# Mutating a minibinder against UPF0125 protein YPO1103

The target was the bacterial UPF0125 protein YPO1103/y3077/YP_1053.

Target sequence: MPDIRVEVVYALSERQYLRTVSLVVGSTVEDAIKASGLLELRPDIDLEKNKVGIYSRPVKLGDKLNDGDRVEIYRPLIADPKELRRQRAEQAKK

Starting binder sequence: SQEEEDDEMEETLYAPAAFYQDVIRLLRREARNSPRIRRQLRRFERSYRQGLRRLREFLRRRRQQ

A model of the two together, with the target as the first chain:
Amino acid sequence: MPDIRVEVVYALSERQYLRTVSLVVGSTVEDAIKASGLLELRPDIDLEKNKVGIYSRPVKLGDKLNDGDRVEIYRPLIADPKELRRQRAEQAKK
Amino acid sequence: SQEEEDDEMEETLYAPAAFYQDVIRLLRREARNSPRIRRQLRRFERSYRQGLRRLREFLRRRRQQ
Repeated sequence: MPDIRVEVVYALSERQYLRTVSLVVGSTVEDAIKASGLLELRPDIDLEKNKVGIYSRPVKLGDKLNDGDRVEIYRPLIADPKELRRQRAEQAKK
Repeated sequence: SQEEEDDEMEETLYAPAAFYQDVIRLLRREARNSPRIRRQLRRFERSYRQGLRRLREFLRRRRQQ
């Protein structure tokens, strides 16, 4: 059975974690994250809250992987959408 | 609602930009002595620009509503 090799990266402001995993062809984004061990290493990762992507393109946990993909786990940014809109509205007014 | 969907999409598109800002900053500190890290940095910068383009296009459309 052919395997694929993918990277899984989680970045915080002061630190990043990079893991390489081998998975079977047909594996998903979620499979890579679970195989990486990052969920055990960083309990702050919550796949219900953290967004994920591949090379800056947002993806879903069930999306299939290709060999050489880099799965990216994004840290949470803004918990309150009203605060984000207010900040952007103020910037737009200049 | 549409506003809630737009808020969620904006957050989704913004997350890669913050991720790449952190990664690029950290890699630049180590790039001085490693051609491998410099090549990796250029790939991260390309992906960063792609993520920013998606976010900017979304924000432009949202402002016109």

All structures and binding outcomes here were computed, and none was measured.

## Round 1: F19K

Binder F19, in helix 1, packed against target V9, A11, E72 and Y74. Following F19K, the binder was predicted to bind far less tightly than the baseline. No reliable pose emerged, probably because a flexible, charged lysine could not replace a ring on this partly nonpolar patch.

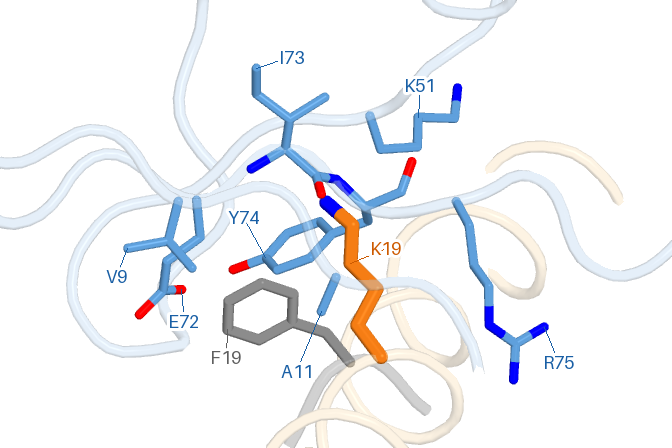
F19K overlaid on the earlier pose near target V9, A11, E72 and Y74, with the old side chain gray, the new one orange and target residues blue. In every panel, a dashed line is a polar contact in that particular model; the discussion ignores those that don't recur across predictions.

## Round 2: Y20D + F44D

Binder Y20 lay against target S56 and E72 and hydrogen-bonded to R70, E72 and the S56 backbone. F44, in helix 2, rested on target R70. Taking on both mutations brought a large predicted loss of binding. The binder could not be placed with confidence, and the two lost rings could not be assessed separately.

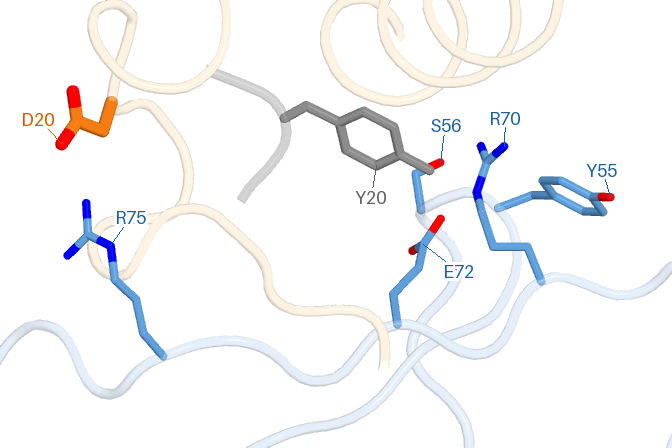
Y20D overlaid on the earlier pose near target S56, R70 and E72.

## Round 3: R25L + R62D

Binder R25 hydrogen-bonded to the backbone of target S13, while R62 sat near the like-charged target R85. The computed binding outlook was negative. Neither new residue held a steady contact, so the aspartate gained no salt bridge. Binder R54 also lost a hydrogen bond to target S56.

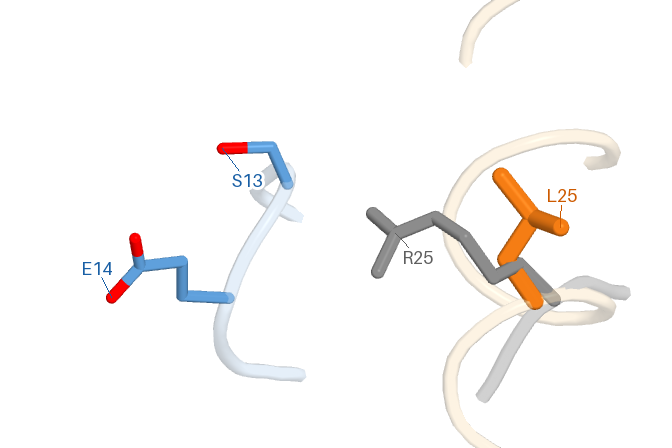
R25L near target S13 and E14.

## Round 4: V23E

Binder V23 only grazed target A11 and Q16. Predicted affinity following V23E turned out essentially unchanged. The glutamate formed a salt bridge with target R70, perhaps offset by lost packing on target L12 and Y55. The baseline stayed.

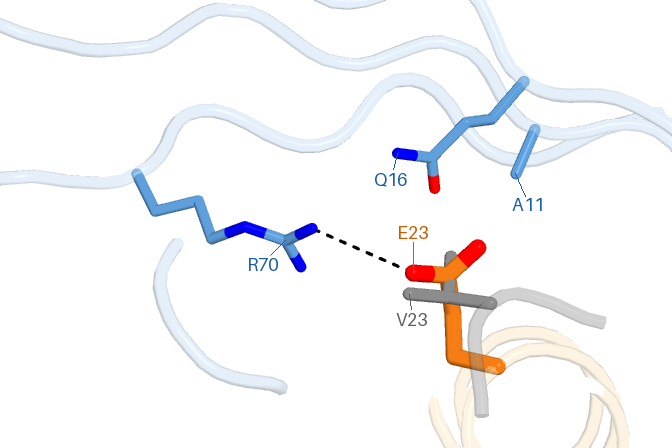
V23E near target A11, Q16 and R70.

## Round 5: R25L

This mutation alone replaced the binder arginine that bonded to the target S13 backbone. In the model, the variant looked neither better nor worse than the baseline and was not kept. Leucine made no lasting contact, so the bond seemed dispensable. That pointed to R62D, alone or in combination, for the loss in round 3.

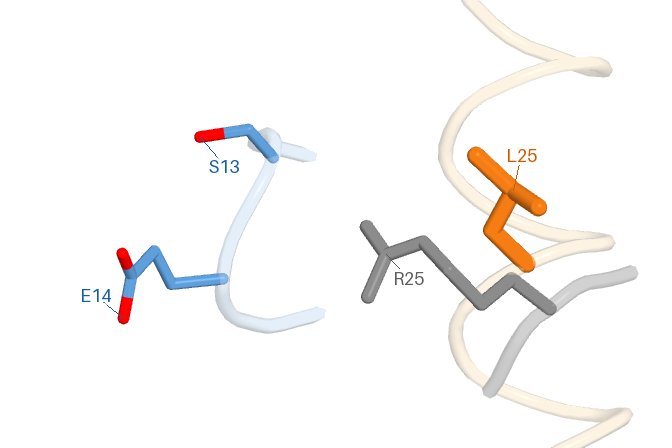
R25L beside target S13 and E14.

## Round 6: E3K + D22Y

Binder E3 brushed target R85, while D22 packed against target L12 and S13 and formed a salt bridge with R75. Following the pair, the binder was expected to bind much less tightly and had no dependable pose. Removing two acids near target arginines may have hurt, but neither mutation was isolated.

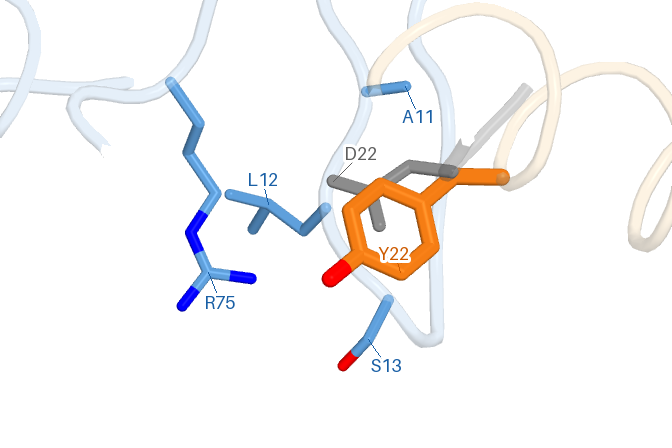
D22Y near target L12, S13 and R75.

## Round 7: D7G + F19Q

Binder D7 touched target P81 and paired with R85, and F19 covered the patch around target V9 and Y74. The predicted result was a severe loss of binding, with no trustworthy pose. Losing the ring could have sufficed, as in round 1, though glycine may also have loosened helix 1.

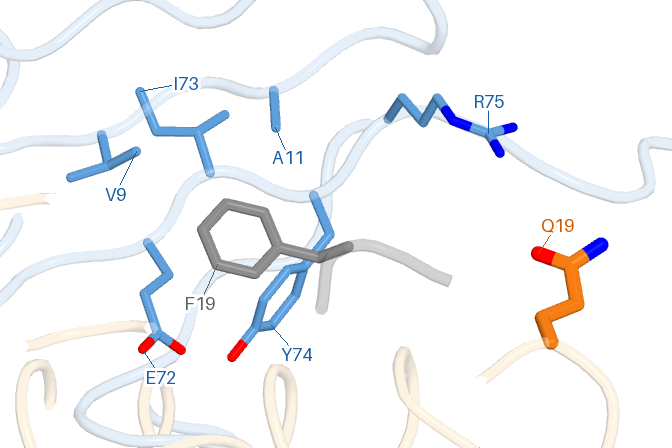
F19Q overlaid on the earlier pose near target V9, A11, E72 and Y74.

## Round 8: R54M

Binder R54, in helix 2, hydrogen-bonded to both the backbone and side chain of target S56 and leaned on R57. The modelled binding outlook for R54M was unfavorable. Methionine only skimmed target S56 and P58, suggesting that this loop needed a hydrogen-bonding partner.

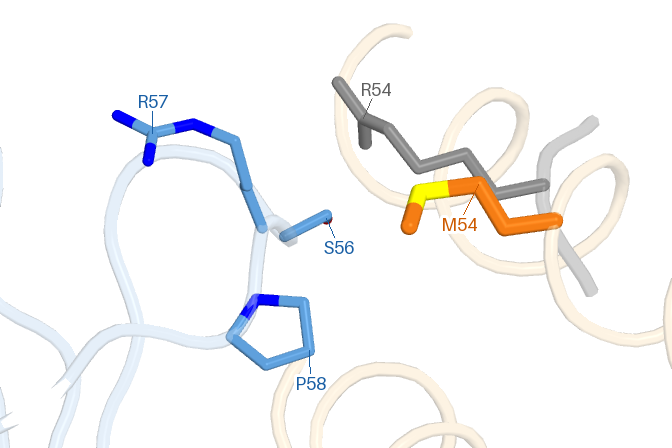
R54M near target S56, R57 and P58.

## Round 9: F19V

Valine replaced the binder ring that lay across target V9, A11, E72 and Y74. Computed affinity turned out far lower, and no convincing pose was found. Nonpolar character alone was apparently insufficient, as valine probably lacked the reach and flat face to cover the patch.

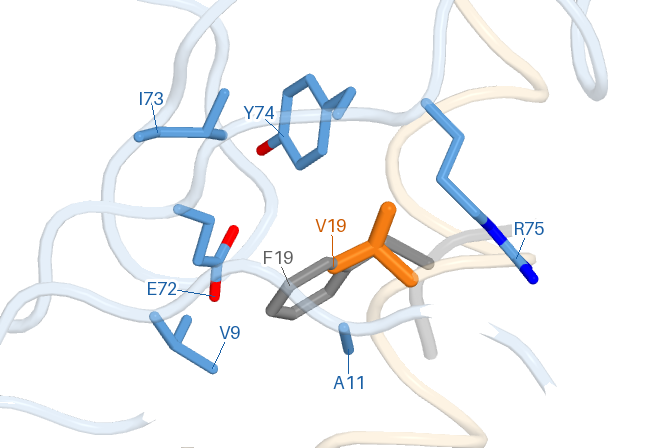
F19V near target V9, A11, E72 and Y74.

## Round 10: R25L + R54Q

Binder R25 and R54 bonded to the backbones of target S13 and S56, respectively. The variant looked about equal to the baseline in predicted binding and was not adopted. L25 again had no steady partner, but Q54 kept the S56 backbone bond. Set beside R54M, this suggested that hydrogen bonding mattered more than charge at position 54.

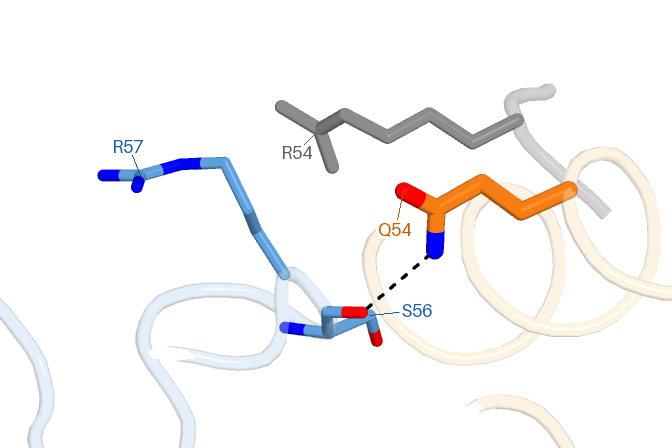
R54Q near target S56 and R57.

## Round 11: E11Q

Binder E11 made only glancing contact with target I78. Following E11Q, the binder was predicted to bind about as tightly as the baseline, which was retained. Glutamine settled against target L77, and the negative charge seemed unnecessary.

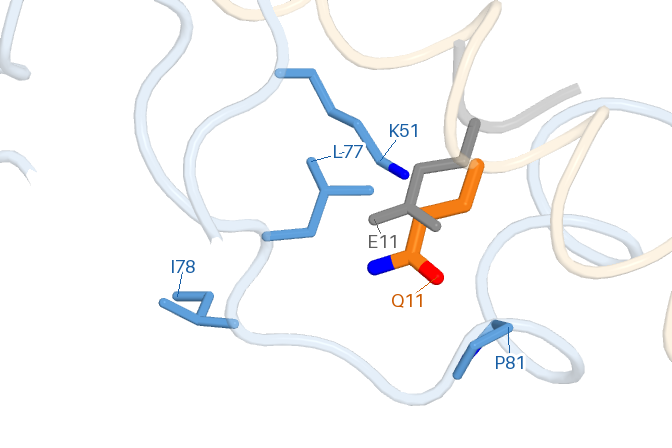
E11Q near target L77 and I78.

## Round 12: F44Y

Binder F44 rested against R70, on a target strand. Taking on F44Y gave a predicted improvement in binding, and the variant became the baseline. Tyrosine packed on the same arginine, so the contacts did not explain the gain, though a hydroxyl may have suited these polar surroundings.

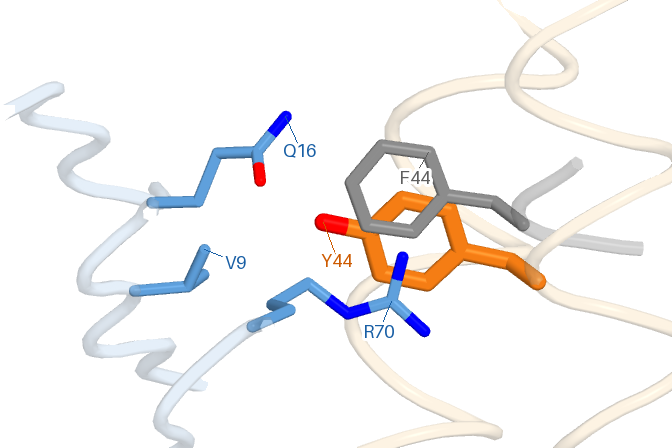
F44Y near target V9, Q16 and R70.

## Round 13: Y20T

Binder Y20 linked target S56 to R70 and E72 through packing and hydrogen bonds. The computed binding outlook for Y20T was strongly negative. Threonine still bonded to S56 but lost R70 and E72, and the pose shifted. It was probably too short to span the loop and strand.

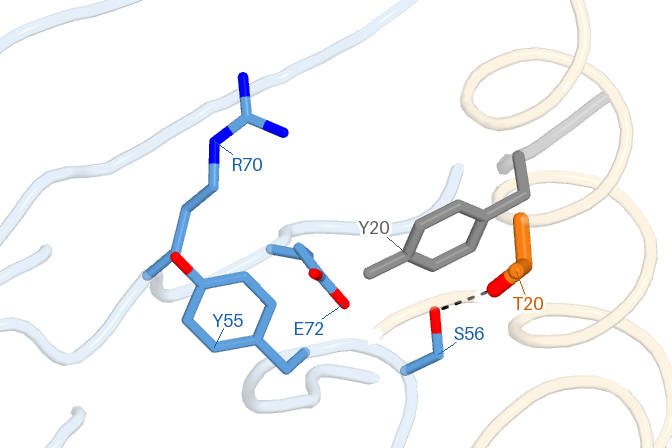
Y20T near target S56, R70 and E72.

## Round 14: D22Y + S47D

Binder D22 touched target L12 and S13 and paired with R75. S47, in helix 2, lay against target Y55 and bonded through its backbone to S56. Predicted affinity turned out higher, and both mutations joined the baseline.

Y22 gave up the salt bridge but extended its packing to target A11. D47 kept the serine's contacts and added a salt bridge to target R70, which also gained a hydrogen bond from binder Y44. Either mutation could have helped, and D22Y was evidently not harmful in every combination.

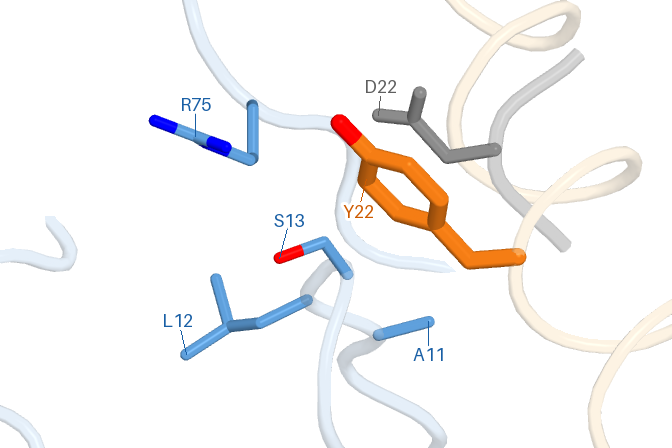
D22Y near target A11, L12, S13 and R75.

## Round 15: A15M

Binder A15 sat against target K51 and Y74. The A15M variant looked like a far worse binder in the model. Methionine kept both contacts and added target P76 and L77, so lost contacts did not explain the drop. Its bulk may have disturbed the close fit of helix 1.

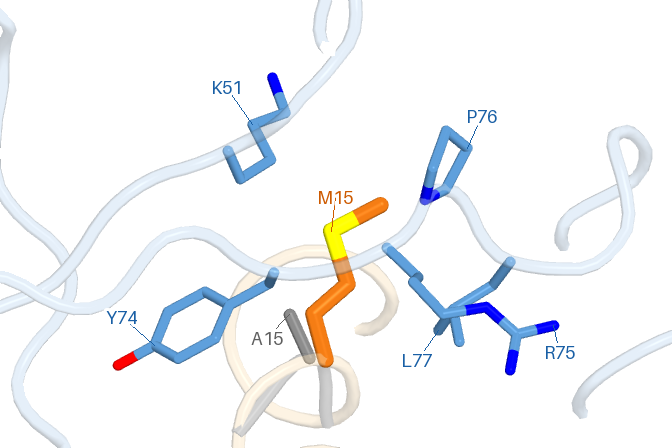
A15M near target K51, Y74, P76 and L77.

## Round 16: Y20A + R54D

Binder Y20 and R54 both hydrogen-bonded to the target S56 backbone, with Y20 also engaging E72 and R54 lying against R57. Following the pair, the binder was expected to bind far less tightly. Its pose was unresolved. The damage fitted earlier losses at both positions but could not be divided between them.

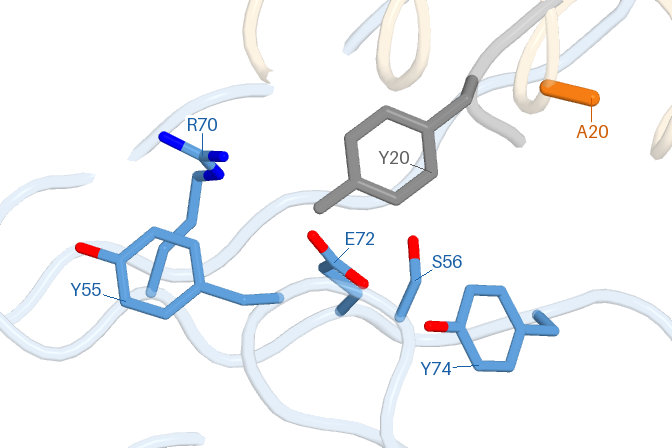
Y20A near target S56, R70 and E72.

## Round 17: E11D + F19Q

Binder E11 now touched target L77, and F19 still covered V9, A11, E72 and Y74. The predicted result was a large loss of binding, without a credible pose. Given the other F19 variants, the missing ring was the likelier cause, although E11D was not tested alone.

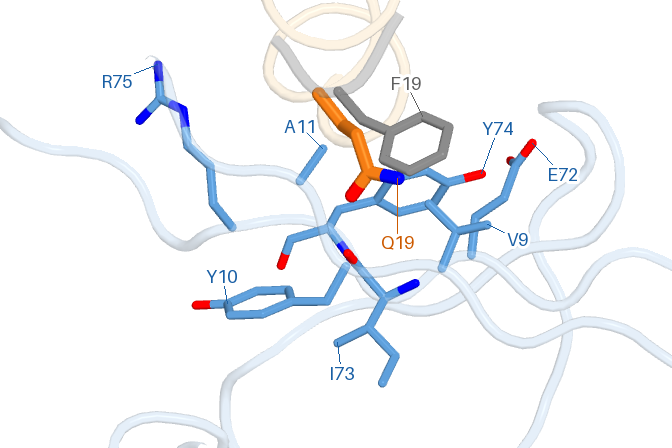
F19Q near target V9, A11, E72 and Y74.

## Round 18: V23I

Binder V23 lay at the fringe of target A11 and Q16. The modelled binding outlook for V23I was neutral, and the baseline stayed. Isoleucine packed on A11, while binder Y44 lost its hydrogen bond to target R70. As with V23E, a new contact brought no clear benefit.

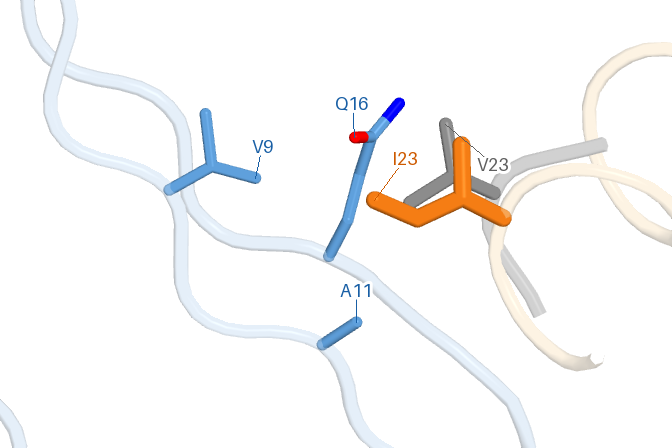
V23I near target V9, A11 and Q16.

## Round 19: P16S

Binder P16, within helix 1, packed against target Y74. Computed affinity following P16S turned out higher, and the mutation was kept. Serine preserved the packing and added a hydrogen bond to Y74, while binder T12 gained contacts with target K51 and Y74. The new bond probably helped, and removing proline may have eased the helix.

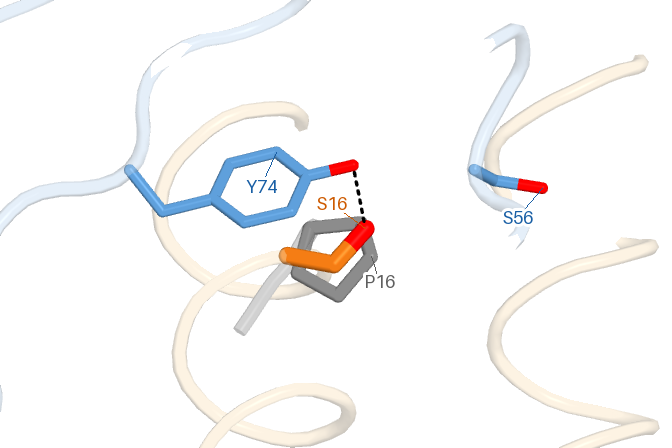
P16S near target S56 and Y74.

## The final design and what the target favored

The best design carried P16S + D22Y + F44Y + S47D. It was predicted to bind far better than the starting binder, with a confidently modelled interface.

Final binder sequence: SQEEEDDEMEETLYASAAFYQYVIRLLRREARNSPRIRRQLRRYERDYRQGLRRLREFLRRRRQQ

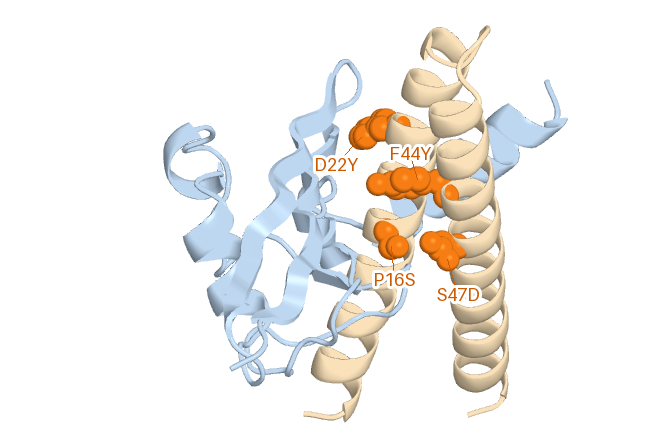
The final complex, with the target pale blue, the binder pale orange and side chains that differ from the start as orange spheres.

The predictions favored two aromatic anchors on binder helix 1: F19 over target V9, A11, E72 and Y74, and Y20 bridging target S56 to R70 and E72. Beside target Y74, they favored small binder residues, alanine at 15 and a hydrogen-bonding serine at 16. On helix 2, they preferred tyrosine at 44 against target R70 and a long hydrogen-bond donor, arginine or glutamine, at 54 for the target S56 backbone. Binder D47, paired with target R70, and Y22, against target A11, L12 and S13, were supported only together.

Binder positions 11, 23 and 25 tolerated the single mutations tried. The predictions argued against replacing either anchor ring, adding bulk at 15 or making 54 nonpolar, and less firmly against the acid at 62.